The surface this binder covers is a shallow patch on a transposase from Cyanophyceae, made of helix faces and the loops beside them. Transposases are enzymes that move DNA segments from place to place. No laboratory measurements stand behind what follows: the structures and the binding outcomes are all computational predictions.

Target sequence: MGAGTKYNVRLTPEQREDLQRVARNGYQSAKMILHARILLMADRAHPEGNWTDLQIAQALSVHSNTVARIRKLFVTGGEERALNRKVRETPPVKPKIAGEKAQRLLELYASQPPKGKDYWSLSLLVSELKARGLVKSICRETVRKVLKEHGIVLSRRKISP

Starting binder sequence: QEPELPPEQARRVYRHNMRRRREGPLPRDAEGFENLLEVLREVLRNLRRLIRETRDPELRRVKREYYRQLRRHYRELLRAYREWLRRNQ

This is the structural model for those sequences.
């Protein structure tokens, strides 16, 4: 009875607008987008919100414990805590992306992976760039750097089931 | 393990979520496309696992229908991103 109401999410209009930008337009990391969607569904102040933890978990394919944790983070630490935002103390150093190789890599990444593959990997991108004649040579590190500079991270540590 | 929604509730939740995912304009830059695609990849991966773990045949079928709709949405978004990249050369 009382446990389900411990952390009630009520968004201010400003918070709701910000979370909608995060969730709708993809300007934040995938994790932040997911957390924003959890909060928007949880919002008791909005007619399209107030879904239960189980309903939210089913909609977003997460465990209800994740939903409960994000509610707690928001109620105790606000939007900043719930979205896991960090305040940068110094700007990151960014080499500029230049050249035809970067464009061709990004175009390839946007296309469908080859038959039998669900997702691109760094090694797959390297092999396909060469196989399709888009570059003469390119190393994995260059592919990783170009993708990272465009906000794309292909995790080597992708979670093993 | 975590309780499951009854099949009719699951259909209602999935319909709501599909509507929300299709709302709004497409992203205006590469970062926006990539972040939405990454969310969908993670959701699809998790849902595939949850389908395998679902014992009720009717609920499993409902989840498979949802998976198919999400996969279709993922491919549509990926196609839109490819078109966006071509136009913004």
């Amino acid at each position: 009875m009382g446990a389900g109401t411990k952390y009630n999410v009520r968004l201010t209009p400003e918070q709701r607008e910000d979370l909608q930008r995060v969730a709708r337009n993809g300007y934040q990391s995938a994790k932040m987008i997911l957390h924003a969607r959890i909060l928007l569904m949880a919002d008791r102040a909005h007619p399209e919100g107030n879904w239960t933890d189980l309903q939210i978990a089913q909609a977003l394919s997460v465990h209800s414990n994740t939903v409960a944790r994000i509610r707690k983070l928001f109620v105790t630490g606000g939007e900043e805590r719930a979205l896991n935002r960090k305040v940068r103390e110094t700007p990151p150093v960014k080499p500029k992306i230049a050249g035809e190789k970067a464009q061709r890599l990004l175009e390839l990444y946007a296309s469908q992976p080859p038959k039998g593959k669900d997702y691109w990997s760094l090694s797959l991108l390297v092999s396909e760039l060469k196989a399709r004649g888009l570059v003469k040579s390119i190393c994995r590190e260059t592919v990783r750097k170009v993708l990272k500079e465009h906000g794309i991270v292909l995790s080597r540590r992708k979670i093993s089931p | 393990q975590e309780p499951e929604l009854p099949p009719e509730q699951a259909r209602r939740v999935y319909r709501h979520n599909m509507r929300r995912r299709r709302e709004g304009p497409l992203p205006r830059d590469a970062e926006g496309f990539e972040n939405l695609l990454e969310v969908l990849r993670e959701v699809l991966r998790n849902l595939r696992r949850l389908i395998r773990e679902t014992r009720d045949p009717e609920l499993r079928r409902v989840k498979r229908e949802y998976y198919r709709q999400l996969r279709r949405h993922y491919r549509e978004l990926l196609r839109a991103y490819r078109e966006w990249l071509r136009r913004n050369q």

On the target, A30, I33 and L34 offer a greasy helix face, with R24 and R37 adding positive charge nearby. The loop G26 to S29 exposes backbone that can hydrogen-bond. Further along lie W51, L54, Q55, Q58 and A59, then the loop S61 to H63, with E48 as a negative spot.

The binder is a small three-helix protein. Its N-terminal loop, helix 1 and helix 2 make most of the contacts, and helix 3 adds Y66. Each candidate below is compared with the parent, meaning the best design so far. A candidate predicted to bind better becomes the next parent; otherwise the parent stays.

## Candidate 1: G32Y

Q: What consequence does G32Y, at the start of the binder's helix 2, have for binding to the target?

A: Binding is predicted to become much weaker, so the parent keeps G32. In the parent, G32 only grazes the target's N25 and G26. Y32 gains a hydrogen bond to the backbone of the target's Q28, but the binder now sits differently. Tyrosine is far larger than glycine, so it may not fit the original arrangement; the new bond does not explain the loss.

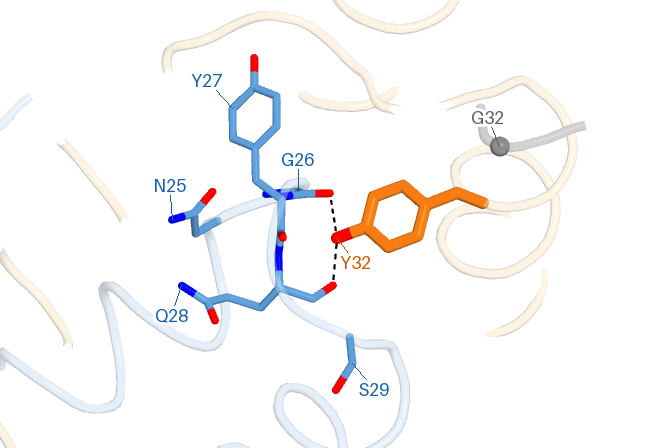
G32Y with target residues N25, G26, Y27, Q28 and S29; the old side chain is gray, the new one orange and the target's residues blue. Only one of the repeated predictions is pictured each time, with dashes for its possible hydrogen bonds; the description keeps to bonds found in a majority of the models.

## Candidate 2: E2Q, V13H, R45D

Q: Would the E2Q, V13H, R45D variant hurt the binder's grip on the target?

A: Yes, it is predicted to weaken binding greatly, and the model finds no reliable placement. The parent stays. In the N-terminal loop, E2 packs against L54, H63 and S64 and hydrogen-bonds to H63 and the backbone of S64. In helix 1, V13 packs against W51, Q55 and A59. R45, in helix 2, has no steady contact. E2Q removes a charge and V13H puts a polar ring in a greasy spot, either of which may cost binding, but the edits cannot be separated here.

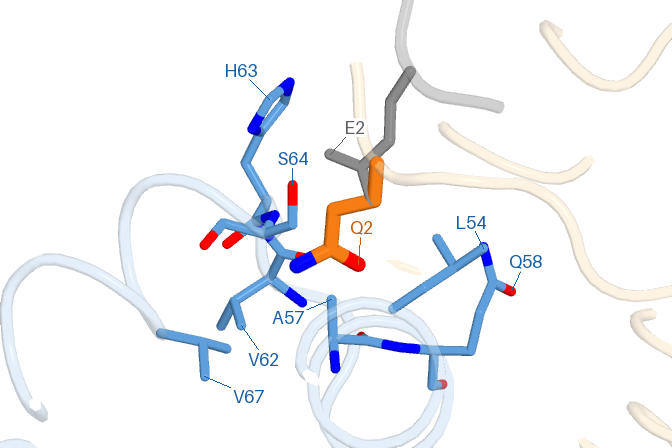
E2Q with target residues L54, A57, Q58, V62, H63, S64 and V67.

## Candidate 3: D29Y

Q: What is the expected affinity change for the D29Y variant, edited in the loop before helix 2?

A: A large decrease is predicted, and the parent is kept. D29 hardly meets the target, with only a light touch on Y27. With Y29 in its place, the predicted complex loses its definition. So small a contact cannot explain so large a loss, and the cause stays open.

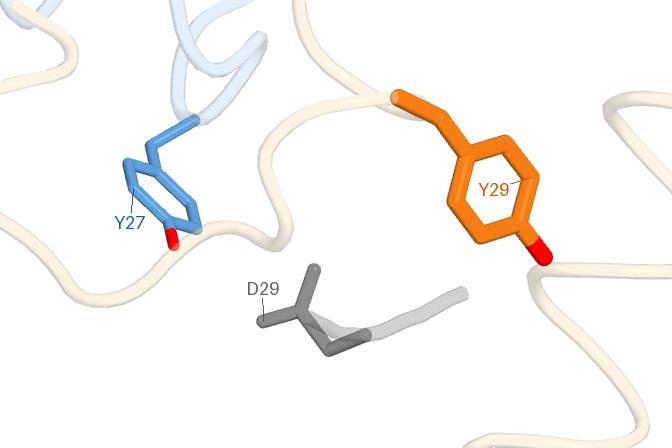
D29Y with target residue Y27.

## Candidate 4: L50M

Q: Rank L50M, in helix 2, against the running best: which binds the target more strongly?

A: The variant is predicted to bind more strongly, and M50 is carried forward. L50 packs against the target's S61, while M50 packs against both S61 and Q58. Methionine's longer, flexible side chain probably helps it reach both. Contacts also shift elsewhere: H16 now packs against E48, while E4 loses its hydrogen bond to Q58.

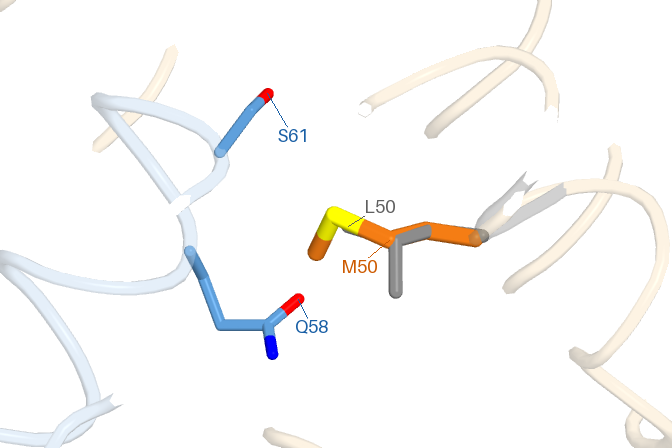
L50M with target residues Q58 and S61.

## Candidate 5: R20E, V43I, N46L

Q: How is the thermodynamic favourability of binding affected by R20E, V43I, N46L?

A: It is predicted to go down, so the parent remains. In helix 1, R20 forms a salt bridge with the target's E48; E20 instead sits near that like charge, though it pairs with R24. In helix 2, I43 packs more firmly on L60 and S61 than V43 did, and its own backbone hydrogen-bonds to S61. Also in helix 2, L46 keeps its packing on S61 but loses N46's hydrogen bond to the S61 backbone. The lost polar partners may outweigh the added packing, but no single edit can be blamed.

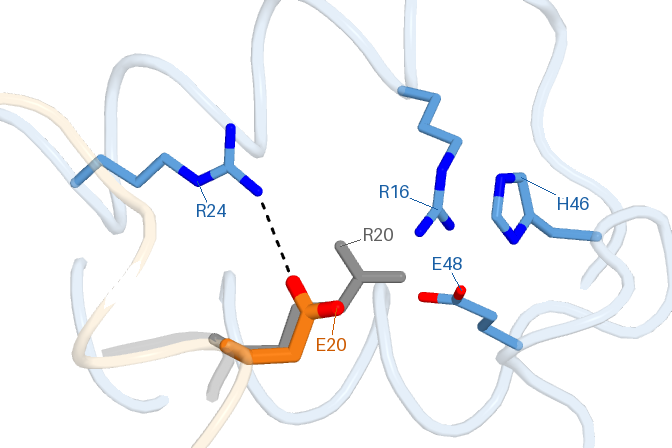
R20E with target residues R16, R24, H46 and E48.

## Candidate 6: G32Y

Q: Briefly: G32Y, now tried in the parent that carries M50, and binding?

A: It is predicted to impair binding severely, and G32 stays. The glycine still makes only a light touch on N25 and G26. With Y32, no trustworthy complex emerges. As before, the added bulk may be hard to accommodate at this helix start, at least with the rest of the parent unchanged.

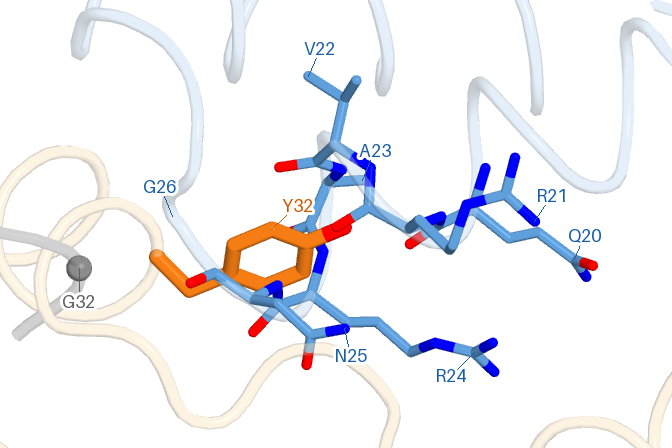
G32Y with target residues Q20, R21, V22, A23, R24, N25 and G26.

## Candidate 7: L26D

Q: What consequence does L26D, in the loop between helices 1 and 2, have for binding?

A: Binding is predicted to become much weaker, and the parent keeps L26. This leucine has no steady contact with the target, so the interface does not explain the result. Replacing a greasy residue with a charged one might disturb the binder itself, but that is only a possibility.

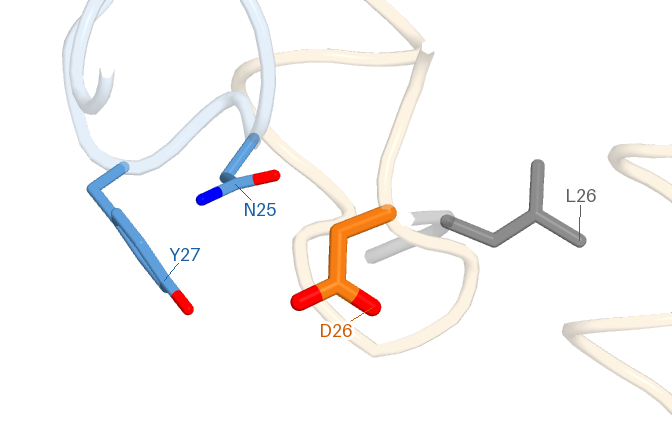
L26D with target residues N25 and Y27.

## Candidate 8: L5A

Q: Would the L5A variant hurt the binder's grip on the target?

A: Yes, a severe weakening is predicted, so L5 stays. From the N-terminal loop, L5 packs against the target's L54, Q55 and Q58. Alanine is much smaller and probably cannot fill the same space. The model no longer places the binder with any assurance.

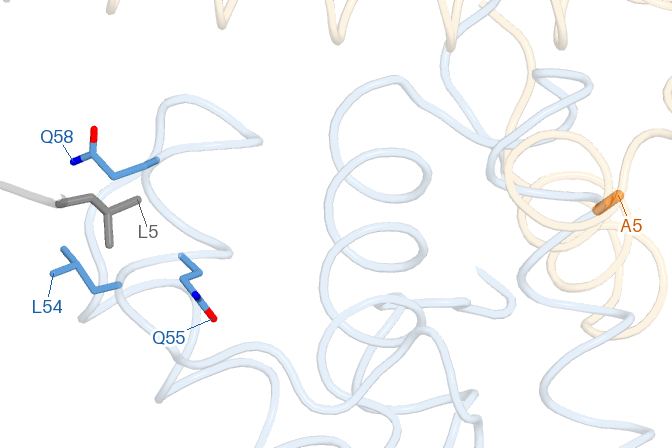
L5A with target residues L54, Q55 and Q58.

## Candidate 9: V13K

Q: What is the expected affinity change for the V13K variant, edited in helix 1?

A: A large decrease is predicted, and the parent keeps V13. Valine packs against W51 and Q55 on the target. Lysine brings a positive charge and a longer chain to a place that a compact greasy residue had filled, which may be why the modelled complex becomes unreliable.

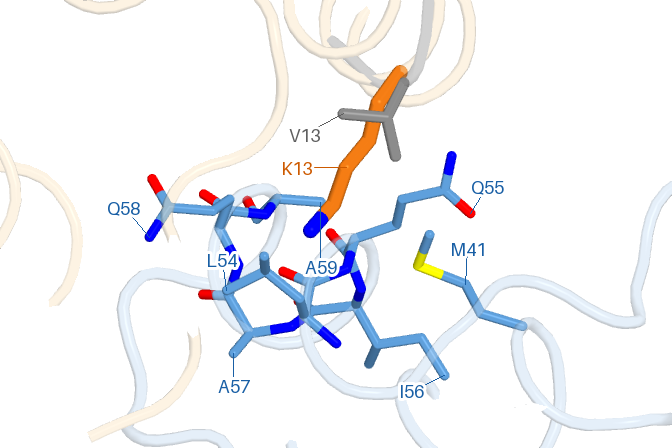
V13K with target residues M41, L54, Q55, I56, A57, Q58 and A59.

## Candidate 10: G32Y, V39F, V43M

Q: Rank G32Y, V39F, V43M, all in helix 2, against the running best: which binds the target more strongly?

A: The variant is predicted to bind more strongly, and all three edits are carried forward. Y32 packs against G26 and Y27, where G32 made only light contact. V39 packs against A30 and I33; F39 keeps both and adds L34 and R37. M43 packs against L60, which V43 merely brushed. The larger side chains probably cover more of the target. G32Y fared badly alone, so its partners seem to matter, but which one helps is unresolved.

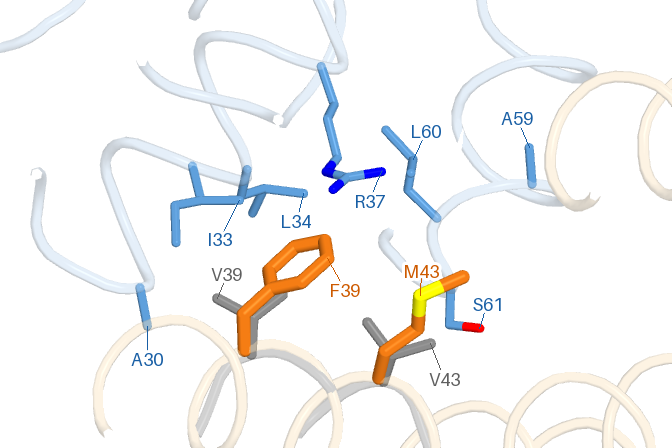
V39F and V43M with target residues A30, I33, L34, R37, A59, L60 and S61.

## Candidate 11: N17T

Q: How is the thermodynamic favourability of binding affected by N17T, in helix 1?

A: It is predicted to go down sharply, and N17 stays. In this parent, N17 has only glancing contact with the target's M41, A59 and L60. With T17, the complex can no longer be modelled confidently. Contacts this light do not account for the size of the drop.

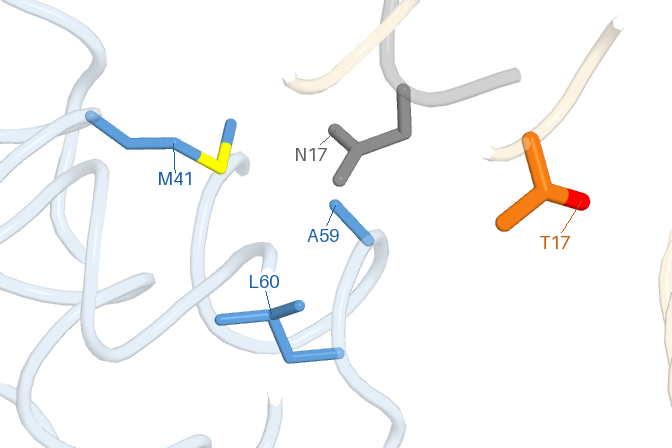
N17T with target residues M41, A59 and L60.

## Candidate 12: Y14F

Q: Briefly: Y14F, in helix 1, and binding?

A: It is predicted to impair binding badly, so the parent keeps Y14. The tyrosine packs against the target's A59. Phenylalanine keeps the aromatic ring and drops only the hydroxyl, yet the predicted placement falls apart. The parent shows no hydrogen bond from Y14 to the target, so its contacts leave the result unexplained.

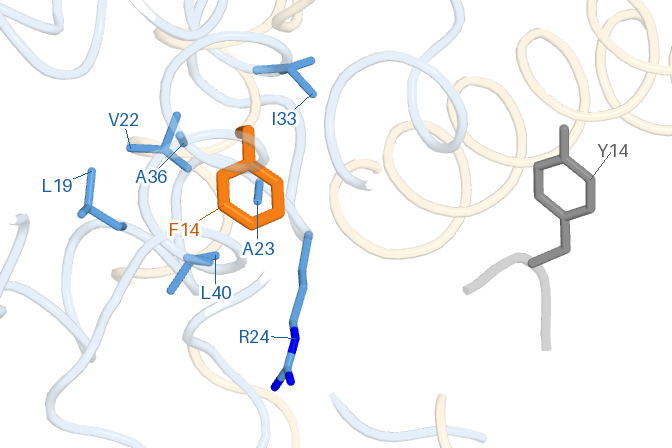
Y14F with target residues L19, V22, A23, R24, I33, A36 and L40.

## Candidate 13: N17T, L26D, L36F

Q: What consequence does the combination N17T, L26D, L36F have for binding?

A: Binding is predicted to become much weaker, and none of the edits is kept. N17 makes light contacts, L26 makes none that last, and L36, in helix 2, packs against the target's N25 and G26. The variant yields no dependable complex. N17T and L26D each did badly alone, L26D in an earlier parent, so the effect of the bulkier F36 cannot be judged.

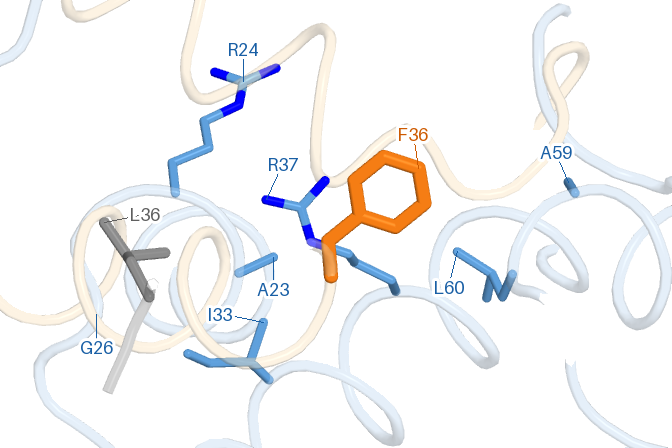
L36F with target residues A23, R24, G26, I33, R37, A59 and L60.

## Candidate 14: R21Y

Q: Would the R21Y variant, edited in helix 1, hurt the binder's grip on the target?

A: No, it is predicted to improve it, and Y21 is carried forward. R21 sits close to the target's R37, and two positive charges repel. Y21 packs against R37 instead. Removing the repulsion and offering an aromatic surface probably both suit this spot. The binder also shifts, and E2 gains a hydrogen bond to S64.

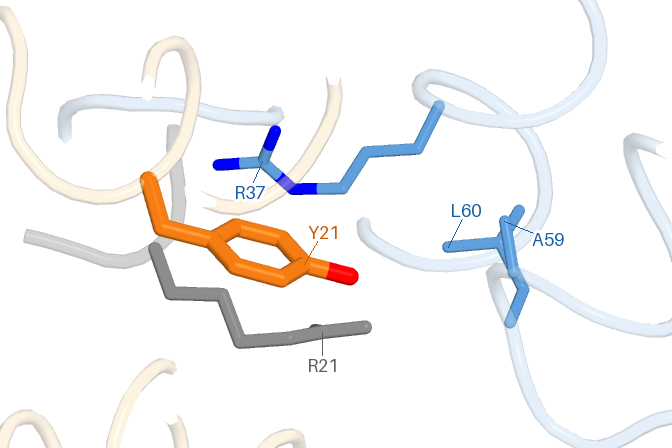
R21Y with target residues R37, A59 and L60.

## Candidate 15: N17T

Q: What is the expected affinity change for the N17T variant, now tried beside Y21?

A: None to speak of is predicted, and the parent keeps N17. Here N17 packs against M41 and hydrogen-bonds to the backbone of A59, while T17 only skims those residues. The lost contacts would suggest a penalty, so they do not explain the steady result. Nor do they show why this parent tolerates an edit that the earlier one did not.

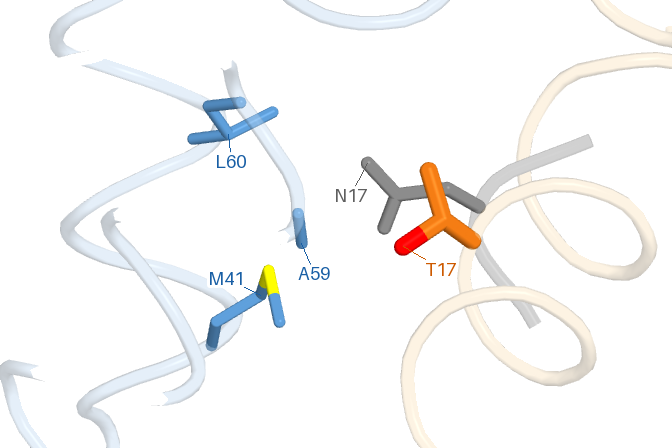
N17T with target residues M41, A59 and L60.

## Candidate 16: Y66L

Q: Rank Y66L, in helix 3, against the running best: which binds the target more strongly?

A: The reference is predicted to bind far more strongly, so Y66 stays. Y66 packs against A59 and hydrogen-bonds to its backbone. L66 has no steady contact with the target, and the binder shifts, losing E2's hydrogen bond to S64 as well. Leucine has no hydroxyl and cannot make the tyrosine's hydrogen bond, a likely part of the cost.

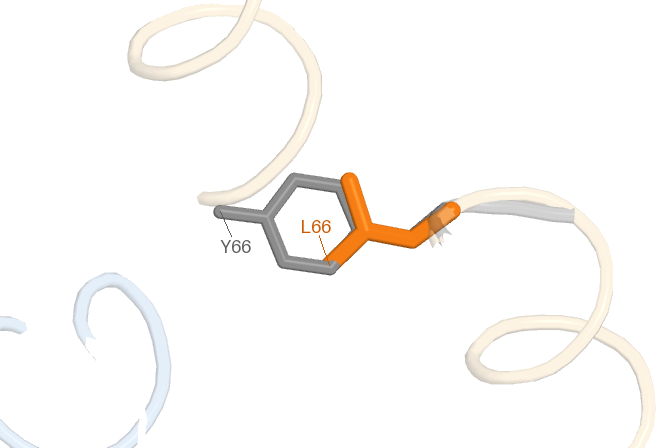
Y66L, with no target residue close enough to be drawn.

## Candidate 17: Y21Q

Q: How is the thermodynamic favourability of binding affected by Y21Q, in helix 1?

A: It is predicted to go down, and the parent keeps Y21. Y21 packs against the target's R37; Q21 hydrogen-bonds to it instead. Both residues avoid the charge clash of the original arginine, so the aromatic surface probably adds something that glutamine's polar group does not replace. The binder also shifts, and L36 loses its packing on N25 and G26.

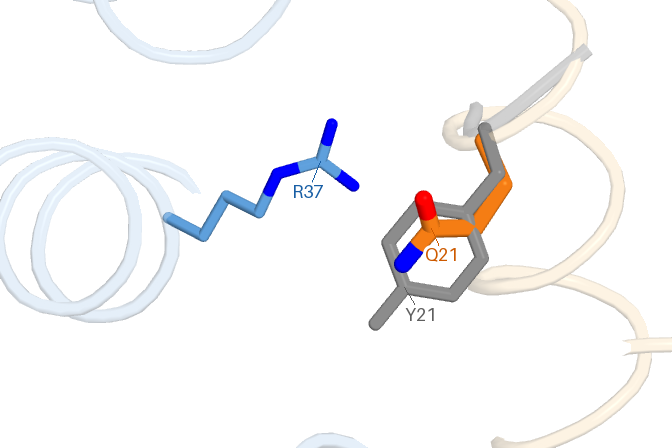
Y21Q with target residue R37.

## The best design and what this target wants

The best design carries R21Y, G32Y, V39F, V43M and L50M, and is predicted to bind far more strongly than the starting binder.

Final binder sequence: QEPELPPEQARRVYRHNMRRYREGPLPRDAEYFENLLEFLREMLRNLRRMIRETRDPELRRVKREYYRQLRRHYRELLRAYREWLRRNQ

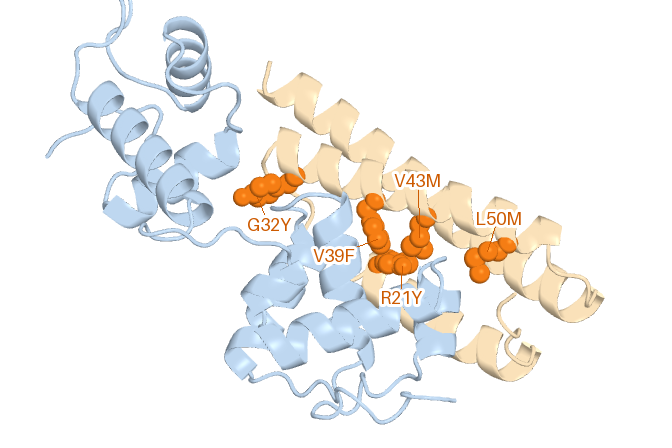
The whole final complex, with the target pale blue, the binder pale orange and the side chains that differ from the start shown as orange spheres.

The predictions favor a greasy helix 2 face against this target. F39 covers A30, I33, L34 and R37, M43 meets L60, and M50 spans Q58 and S61. Y32 covers G26 and Y27, but is favored only alongside F39 and M43. Near R37, position 21 favors an aromatic residue over glutamine or arginine.

At the edge by W51, L54 and Q55, the predictions favor keeping L5 and V13 greasy and well sized: alanine at 5 and lysine at 13 both lose heavily. Y66 is worth keeping for its hydrogen bond and packing at A59. Y14 also appears necessary, though its contacts do not show why.

Polar partners look useful where the target offers them. R20 pairs with E48, N46 bonds to the backbone of S61, and E2 bonds to S64. Edits at these three positions lost only in combinations, so their separate value is uncertain. N35, never edited, bonds to the backbone of G26 and Q28.

The predictions advise against placing like charges by R37 or E48, shrinking L5, or adding bulk at position 32 without suitable neighbors. They also favor leaving D29 and L26 alone, despite their slight contact with the target. Position 17 depends on its surroundings, so an edit that fails in one parent may deserve another try in a later one.